Scientist: Which surface of the target does the binder cover?

Colleague: The target is a DUF4252 domain-containing protein from Sphingobacterium. Our 68-residue minibinder lies across its exposed strands and the neighbouring helices and loops. All structures and binding effects here come from computation, not measurement.

Scientist: Here is the target sequence: MKQLALTILAIFSCLLNYAQSPPERVAEKLEKKPIIFIDSIRVDIVEMQKYNADQIAAVTVYKDSVTLGIFGNTTDGVVYIETKDFSRKRFINYFKSKSIEFKQLLESLENDNSFQYILNGKVLAENYEGNLAAIDDKIFRSLTIIDKKELTSKYENTSKDFGILIASDVPENLYDGKNKF

And the starting binder: MSKISLSELIREVVRENLPKDKKGIVIFSYDDDIYVVLRLSNGRVYAFRAPDGVTREFAGDDFEEVEE

Structure prediction before any mutation:
């Protein structure tokens, strides 16, 4: 008992000496860590590093007190990340629920590789999966399918076989560009 | 008394966590802001800042290129 206590005290003293204060500026910069989700799964830094950044469709940052209160820590942010594959599955499922014609066309083709998505008149080429996945019942207005003849007559810069014309309102929490550095 | 600029901080985070052969994501808090930093397959680094109290989604054009 006494011999073990002396050994523990000596180890503790060495740990105190080894733990000399690092520069305060460095420690302060690294203290806060947000809670991170990718495709609805909570991840740490090691797991996050397995993702290719090219796969990312959307980042949603929550810093409001109600959201942070759910996670028991109001000083950290919550970051939800969706991959392009996850976002695509979500918007396809949503559009199938809104349009029998879209559902039937997609089932006959087995994928959407031949679809040109057009959102509020804008031809979407790349990095659009998050924008389409943000469409829900609050903002959805219509979905119209046009064939290749009409698609190429009305829109430039597309070689697809079907136009998927989506009308929606603007999402409430869309990034507004004010916080670029 | 000089302060580390935001650009210097981001370059330091990139150096430590996103070496040039790593296509990855780093997310960190600094001064009550959340930063998301990406190295894409083209080798370039992009970042954006989410200030306090803002919930946002991003498309690729919401990010600004970081000069290494």
């Amino acid at each position: 008992m006494k011999q073990l206590a002396l050994t523990i005290l000596a180890i503790f003293s060495c740990l105190l000496n080894y733990a000399q204060s690092p520069p305060e500026r460095v420690a302060e910069k690294l203290e806060k860590k947000p809670i991170i989700f990718i495709d609805s799964i909570r991840v740490d830094i090691v797991e996050m590093q397995k993702y290719n950044a090219d796969q990312i469709a959307a980042v949603t940052v929550y810093k409001d007190s109600v959201t942070l209160g759910i996670f028991g820590n109001t000083t950290d942010g919550v970051v939800y990340i969706e991959t392009k594959d996850f976002s695509r599955k979500r918007f396809i499922n949503y559009f199938k629920s809104k349009s029998i014609e879209f559902k039937q066309l997609l089932e006959s083709l087995e994928n959407d590789n031949s679809f040109q998505y057009i959102l509020n008149g804008k031809v979407l080429a790349e990095n659009y999966e998050g924008n389409l996945a943000a469409i829900d019942d609050k903002i959805f207005r219509s979905l119209t399918i046009i064939d290749k003849k009409e698609l190429t007559s009305k829109y430039e810069n597309t070689s697809k076989d079907f136009g998927i014309l989506i009308a929606s309102d603007v999402p409430e929490n869309l990034y507004d560009g004010k916080n670029k550095f | 008394m000089s302060k580390i600029s935001l650009s210097e901080l981001i370059r330091e985070v990139v150096r430590e966590n996103l070496p040039k052969d790593k296509k990855g994501i780093v997310i960190f808090s600094y001064d009550d802001d959340i930063y998301v930093v990406l190295r894409l397959s083209n080798g370039r680094v992009y970042a954006f800042r989410a200030p306090d109290g803002v919930t946002r989604e991003f498309a690729g054009d919401d990010f600004e290129e970081v000069e290494e």

What happens with S to H at binder position 41 and T to W at 55?

Colleague: The modelled interface deteriorates sharply. Loop residue S41 hydrogen-bonds to target D54, while T55, in the fourth strand, grazes target T60, V61 and N173. The mutant cannot be placed reliably, so neither larger side chain can be singled out.

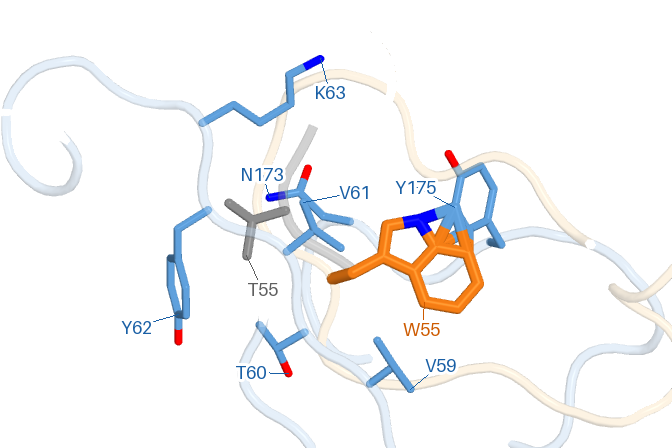
T55W near target V61, N173 and Y175, with the old side chain gray, the new one orange and target residues blue. The close-ups each come from a single predicted structure, whose polar contacts are dashed; the discussion ignores those that don't recur across predictions.

Scientist: And A to K at position 59, with E to A at 64?

Colleague: Predicted affinity is essentially unchanged. K59 reaches target G130, N131, A134 and L174, and A64 meets target G177 and F181, where the old residues contributed little. The binder repositions without net benefit, so the start remains the running best.

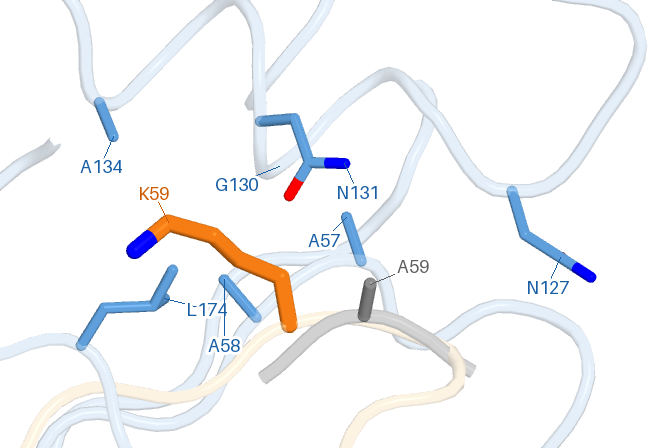
A59K beside target G130, N131, A134 and L174.

Scientist: What about L to V at position 40?

Colleague: It scores below the start. Both side chains rest against target A53 and D54 from the second strand, but the binder moves. Perhaps the shorter valine fits less well.

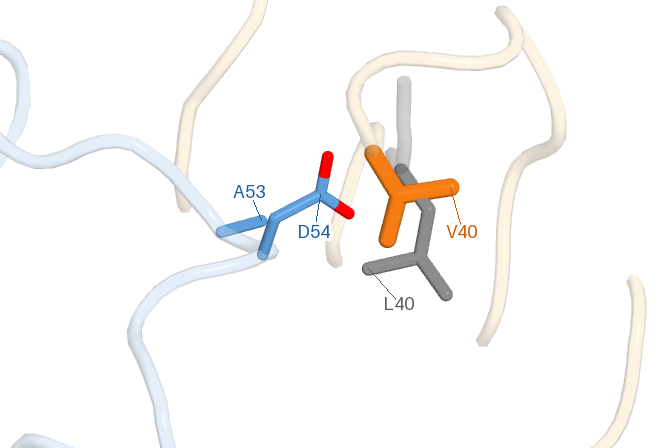
L40V beside target A53 and D54.

Scientist: Suppose we change S to W at both 29 and 41?

Colleague: That is predicted to impair binding severely. Binder S29 lies against target K32, and S41 bonds to target D54. With the tryptophans, no dependable arrangement emerges. Crowding at either site is plausible.

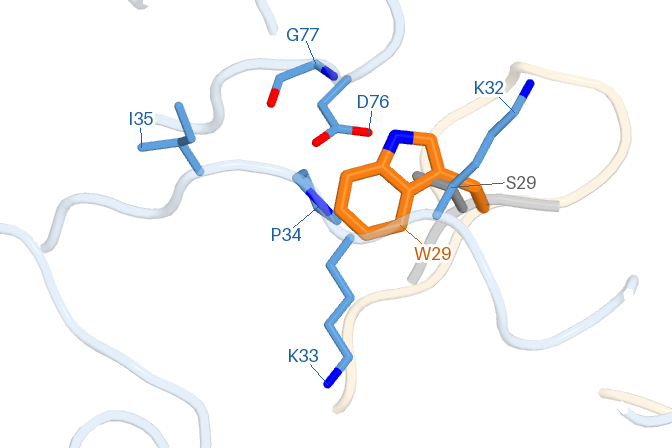
S29W near target K32, P34 and D76, with the mutant laid onto the earlier pose.

Scientist: How does F to E at position 48 fare?

Colleague: Predicted affinity is lower, and the mutant's placement is uncertain. F48, in the third strand, covers target V59. A charged carboxylate is probably a poor substitute against that nonpolar side chain.

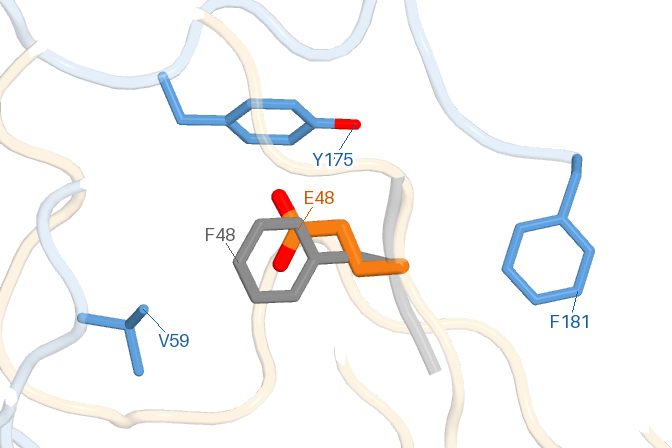
F48E near target V59, Y175 and F181, with the mutant laid onto the earlier pose.

Scientist: What of D to S at position 52 and E to Y at 57?

Colleague: The modelled interface improves, making this the running best. S52 gives up a salt bridge to target K63. Where E57 made only glancing contact, Y57 rests against target V59 and Y175 and forms a backbone hydrogen bond with V59. The ring plausibly suits this hydrophobic patch, though the two replacements cannot be separated.

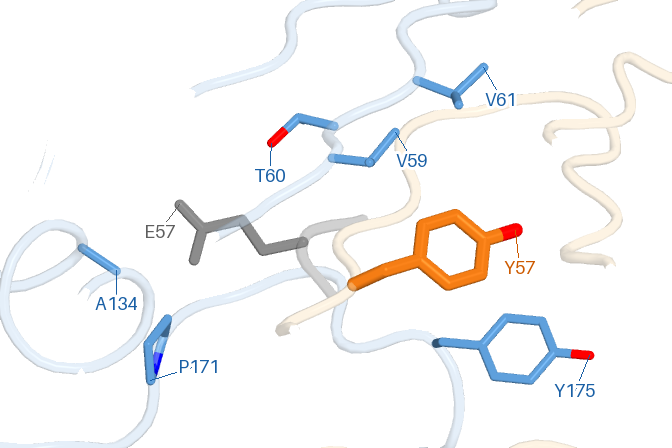
E57Y beside target V59, T60 and Y175.

Scientist: From there, T to L at position 55 and R to F at 56?

Colleague: This mutant is predicted to bind much more weakly. In the running best, T55 makes a backbone hydrogen bond with target V61, and R56 does so with target N173 and Y175. These vanish as the binder moves, along with G53's bonds to target K63 and D64. The strand pairing apparently loosens.

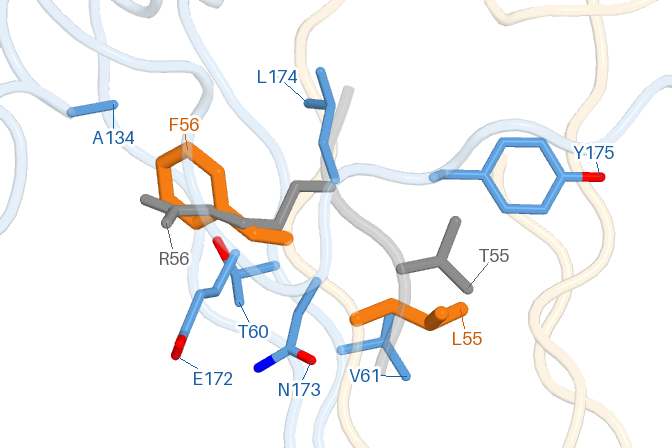
R56F and T55L near target V61, N173 and Y175.

Scientist: And G to M at position 24, with R to I at 56?

Colleague: It scores far below the running best. Loop position 24 only skims the target either way. I56 loses the backbone bonds to target N173 and Y175, and G53 lets go of target K63 and D64. That suggests disturbed pairing, although losing glycine's flexibility could also matter.

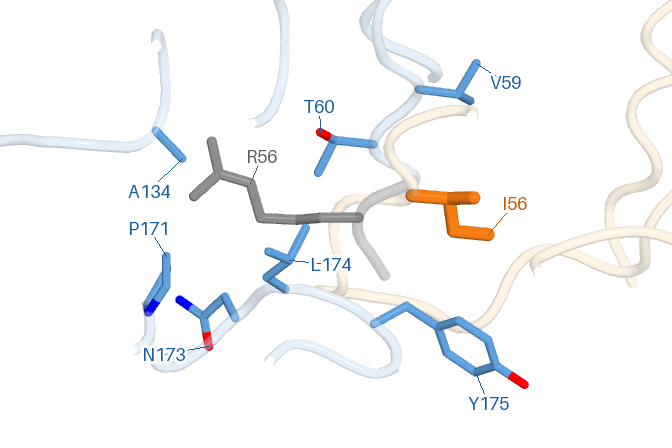
R56I near target V59, N173 and Y175.

Scientist: What do K to L at position 23 and G to E at 60 do?

Colleague: They are predicted to impair binding. L23 keeps the lysine's contact with target N52. E60 gains a hydrogen bond to target N127 but sits near target D54, where like charges may repel. Binder Y57 also loses its packing against target V59.

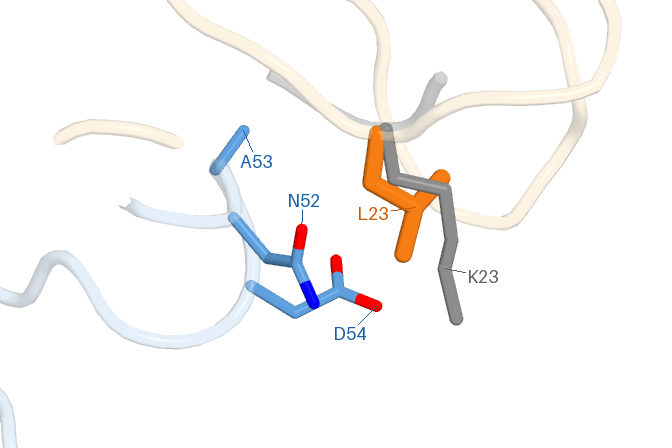
K23L beside target N52, A53 and D54.

Scientist: How about I to F at position 34?

Colleague: The modelled interface deteriorates. I34, in the second strand, nestles among target P34, V61, K63, D76, G77 and V79. Phenylalanine loses both valines and the binder shifts, suggesting that a rigid ring fits this hollow poorly.

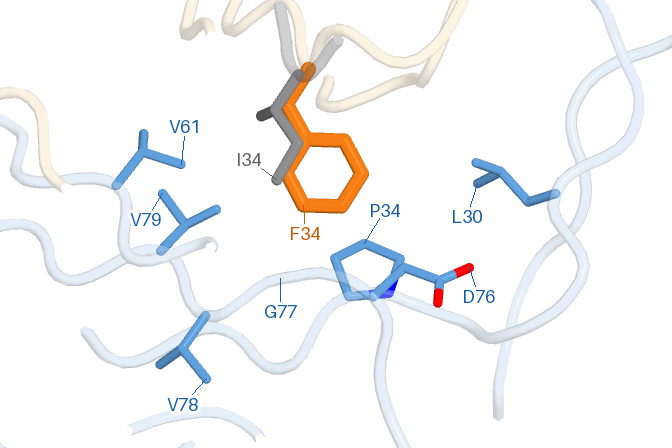
I34F among target P34, V61, D76 and V79.

Scientist: Then I to M at position 34, with V to Y at 54?

Colleague: Predicted affinity is much lower. M34 keeps target V61 but loses D76 and V79. In the fourth strand, Y54 gains target T60 and a hydrogen bond to N173 but leaves D64. The binder moves, and either change of shape could be responsible.

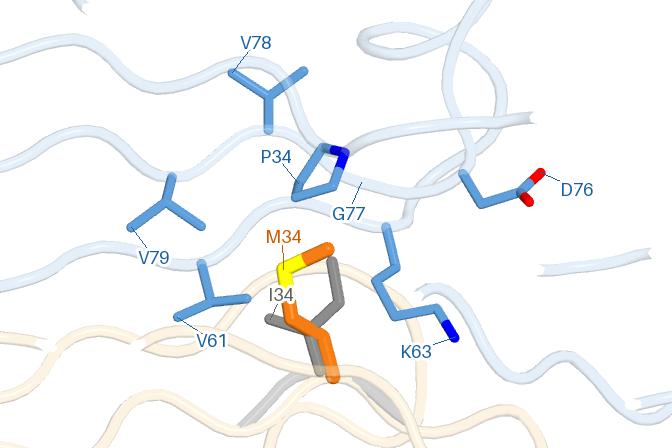
I34M among target P34, V61 and V79, with the old binder laid onto the new pose.

Scientist: What about S to K at position 29 and R to S at 56?

Colleague: The pair scores below the running best. Binder K29 trades serine's hydrogen bond to target D76 for a salt bridge, while S56 loses the backbone bonds to target N173 and Y175. Every substitute at 56 loses them, so arginine may steady that backbone, though none is tested alone.

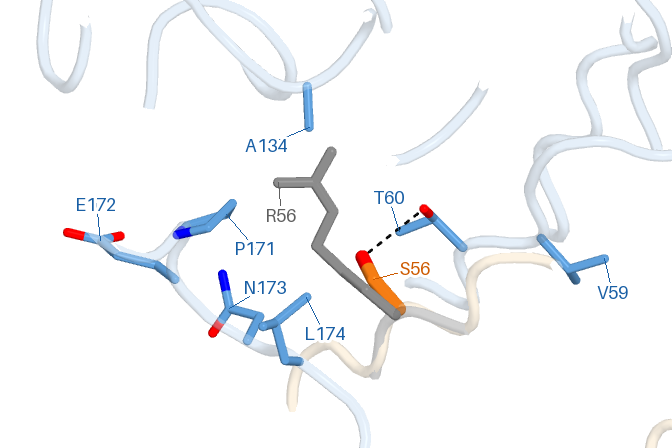
R56S near target V59, T60 and N173.

Scientist: And R to K at position 39?

Colleague: Predicted binding stays about level. Both residues are positive and merely brush target A53, so the interface probably notices little. Arginine stays.

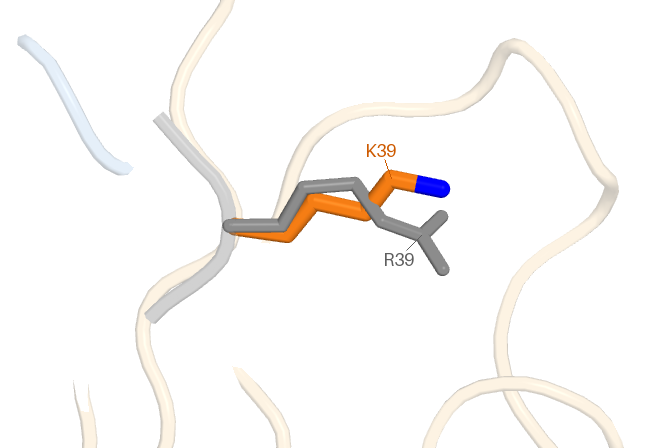
R39K, with no target residue close enough to be drawn.

Scientist: What does V to L at position 54 give?

Colleague: A mutant predicted to bind more weakly. Leucine keeps target Y62 and N173 but loses D64, as tyrosine does. Compact valine, branched near the backbone, may suit this strand better.

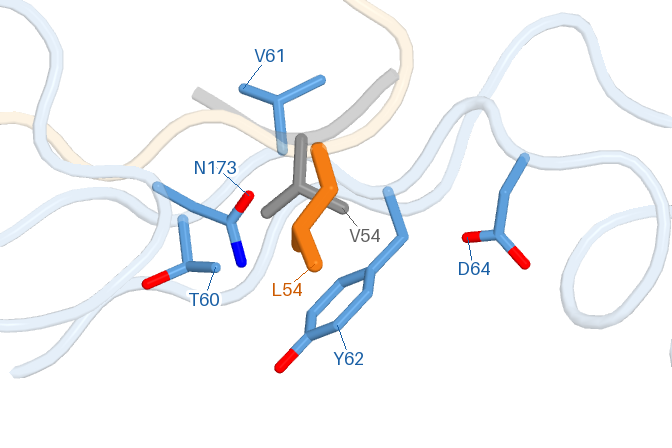
V54L beside target Y62, D64 and N173.

Scientist: How do I to L at position 25 and S to Y at 41 fare?

Colleague: The modelled interface deteriorates greatly. In the first strand, L25 keeps target M48 and I56 but loses A53. Y41 retains the backbone hydrogen bond to target D54 but loses serine's side-chain bond. Bulky residues at 41 consistently accompany large predicted losses, though always alongside another replacement.

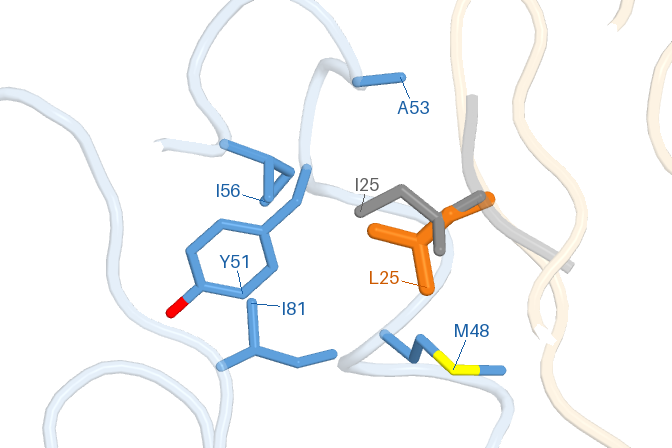
I25L beside target M48, A53 and I56.

Scientist: What about N to L at position 17?

Colleague: It is predicted to bind more tightly and becomes the running best. N17, in the binder's helix, offers only a hydrogen bond involving the backbone, to target Q49. Leucine settles against target P22, P23, V26, I45 and Q49. Covering this largely nonpolar patch probably outweighs contacts lost elsewhere, such as binder I25's with target A53 and I56.

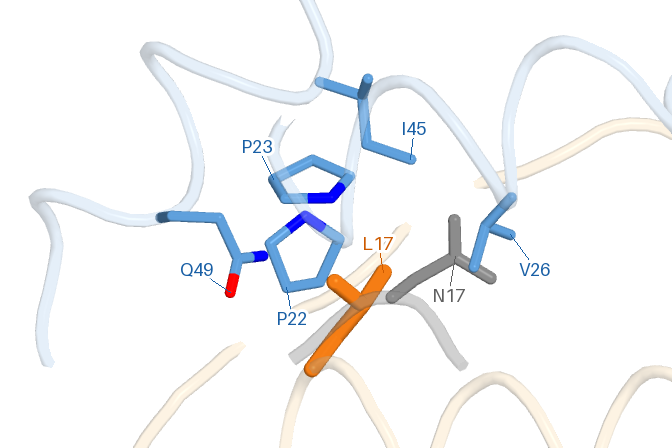
N17L against target P22, P23, V26, I45 and Q49.

Scientist: And L to I at position 17, with G to D at 24?

Colleague: Predicted affinity is lower. I17 has no lasting hold on leucine's patch. D24 gains target N52 and A53, but binder K22 and K23 lose hydrogen bonds to target Q49 and A53. Isoleucine's branching may fit badly, or aspartate may distort the loop.

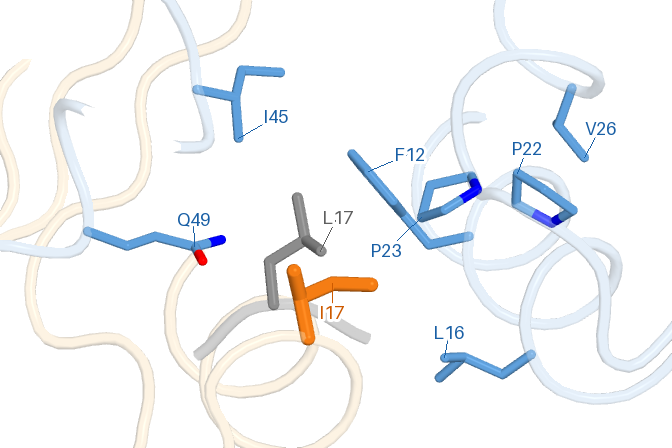
L17I near target P22, V26, I45 and Q49.

Scientist: What happens with F to M at position 63?

Colleague: This is predicted to improve binding, so it becomes the running best. The loop phenylalanine only grazes target Y175, and methionine makes no persistent contact, so the contacts leave the gain unexplained.

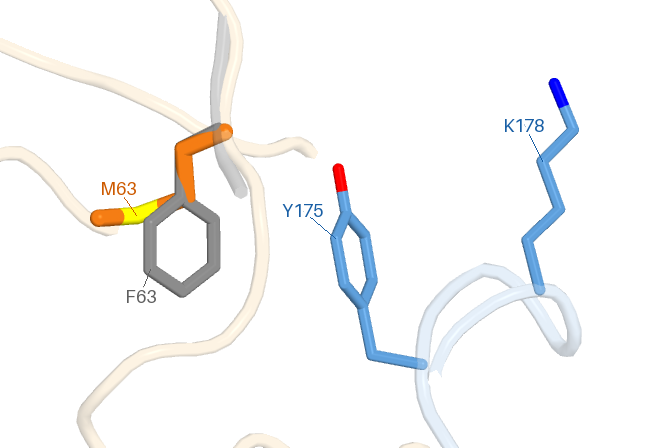
F63M near target Y175 and K178.

Scientist: Which design comes out best overall?

Colleague: That one, carrying N17L, D52S, E57Y and F63M. It scores far above the start, and its interface is predicted with confidence.

Its sequence is: MSKISLSELIREVVRELLPKDKKGIVIFSYDDDIYVVLRLSNGRVYAFRAPSGVTRYFAGDDMEEVEE

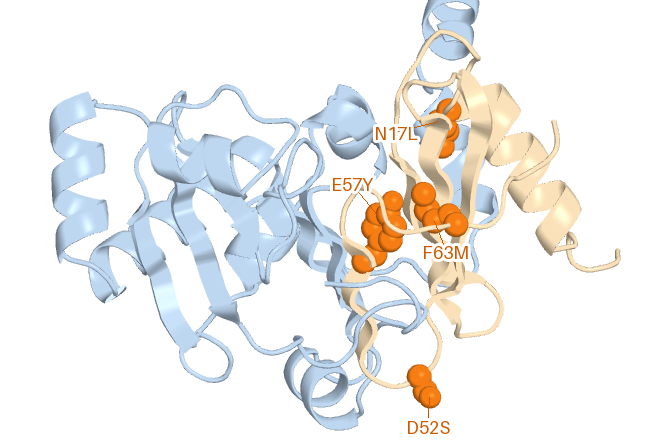
The final complex, with the target pale blue, the binder pale orange and side chains that differ from the start as orange spheres.

Scientist: So what does this target want from a binder?

Colleague: The predictions favor backbone pairing with well-fitted hydrophobic side chains around it. Binder residues 53 to 59 hydrogen-bond along the target's A57 to D64 stretch and to its N173 and Y175. That segment does best with compact V54, with T55 and R56 retained, and with aromatic Y57, introduced together with S52, against target V59 and Y175.

Elsewhere, the models favor leucine at binder position 17 for the patch around target V26 and I45, isoleucine at 34 beside target P34 and V61, phenylalanine at 48, leucine at 40, and a small hydrogen-bonding serine at 41 facing target D54. Binder I27 and F58 add nonpolar contacts but are untested.

They argue against a negative charge at 48, larger side chains at 34 or 54 and, less certainly, bulk at 41 or an acid at 60. Above all, they disfavor losing the backbone pairing, even when a replacement brings new contacts.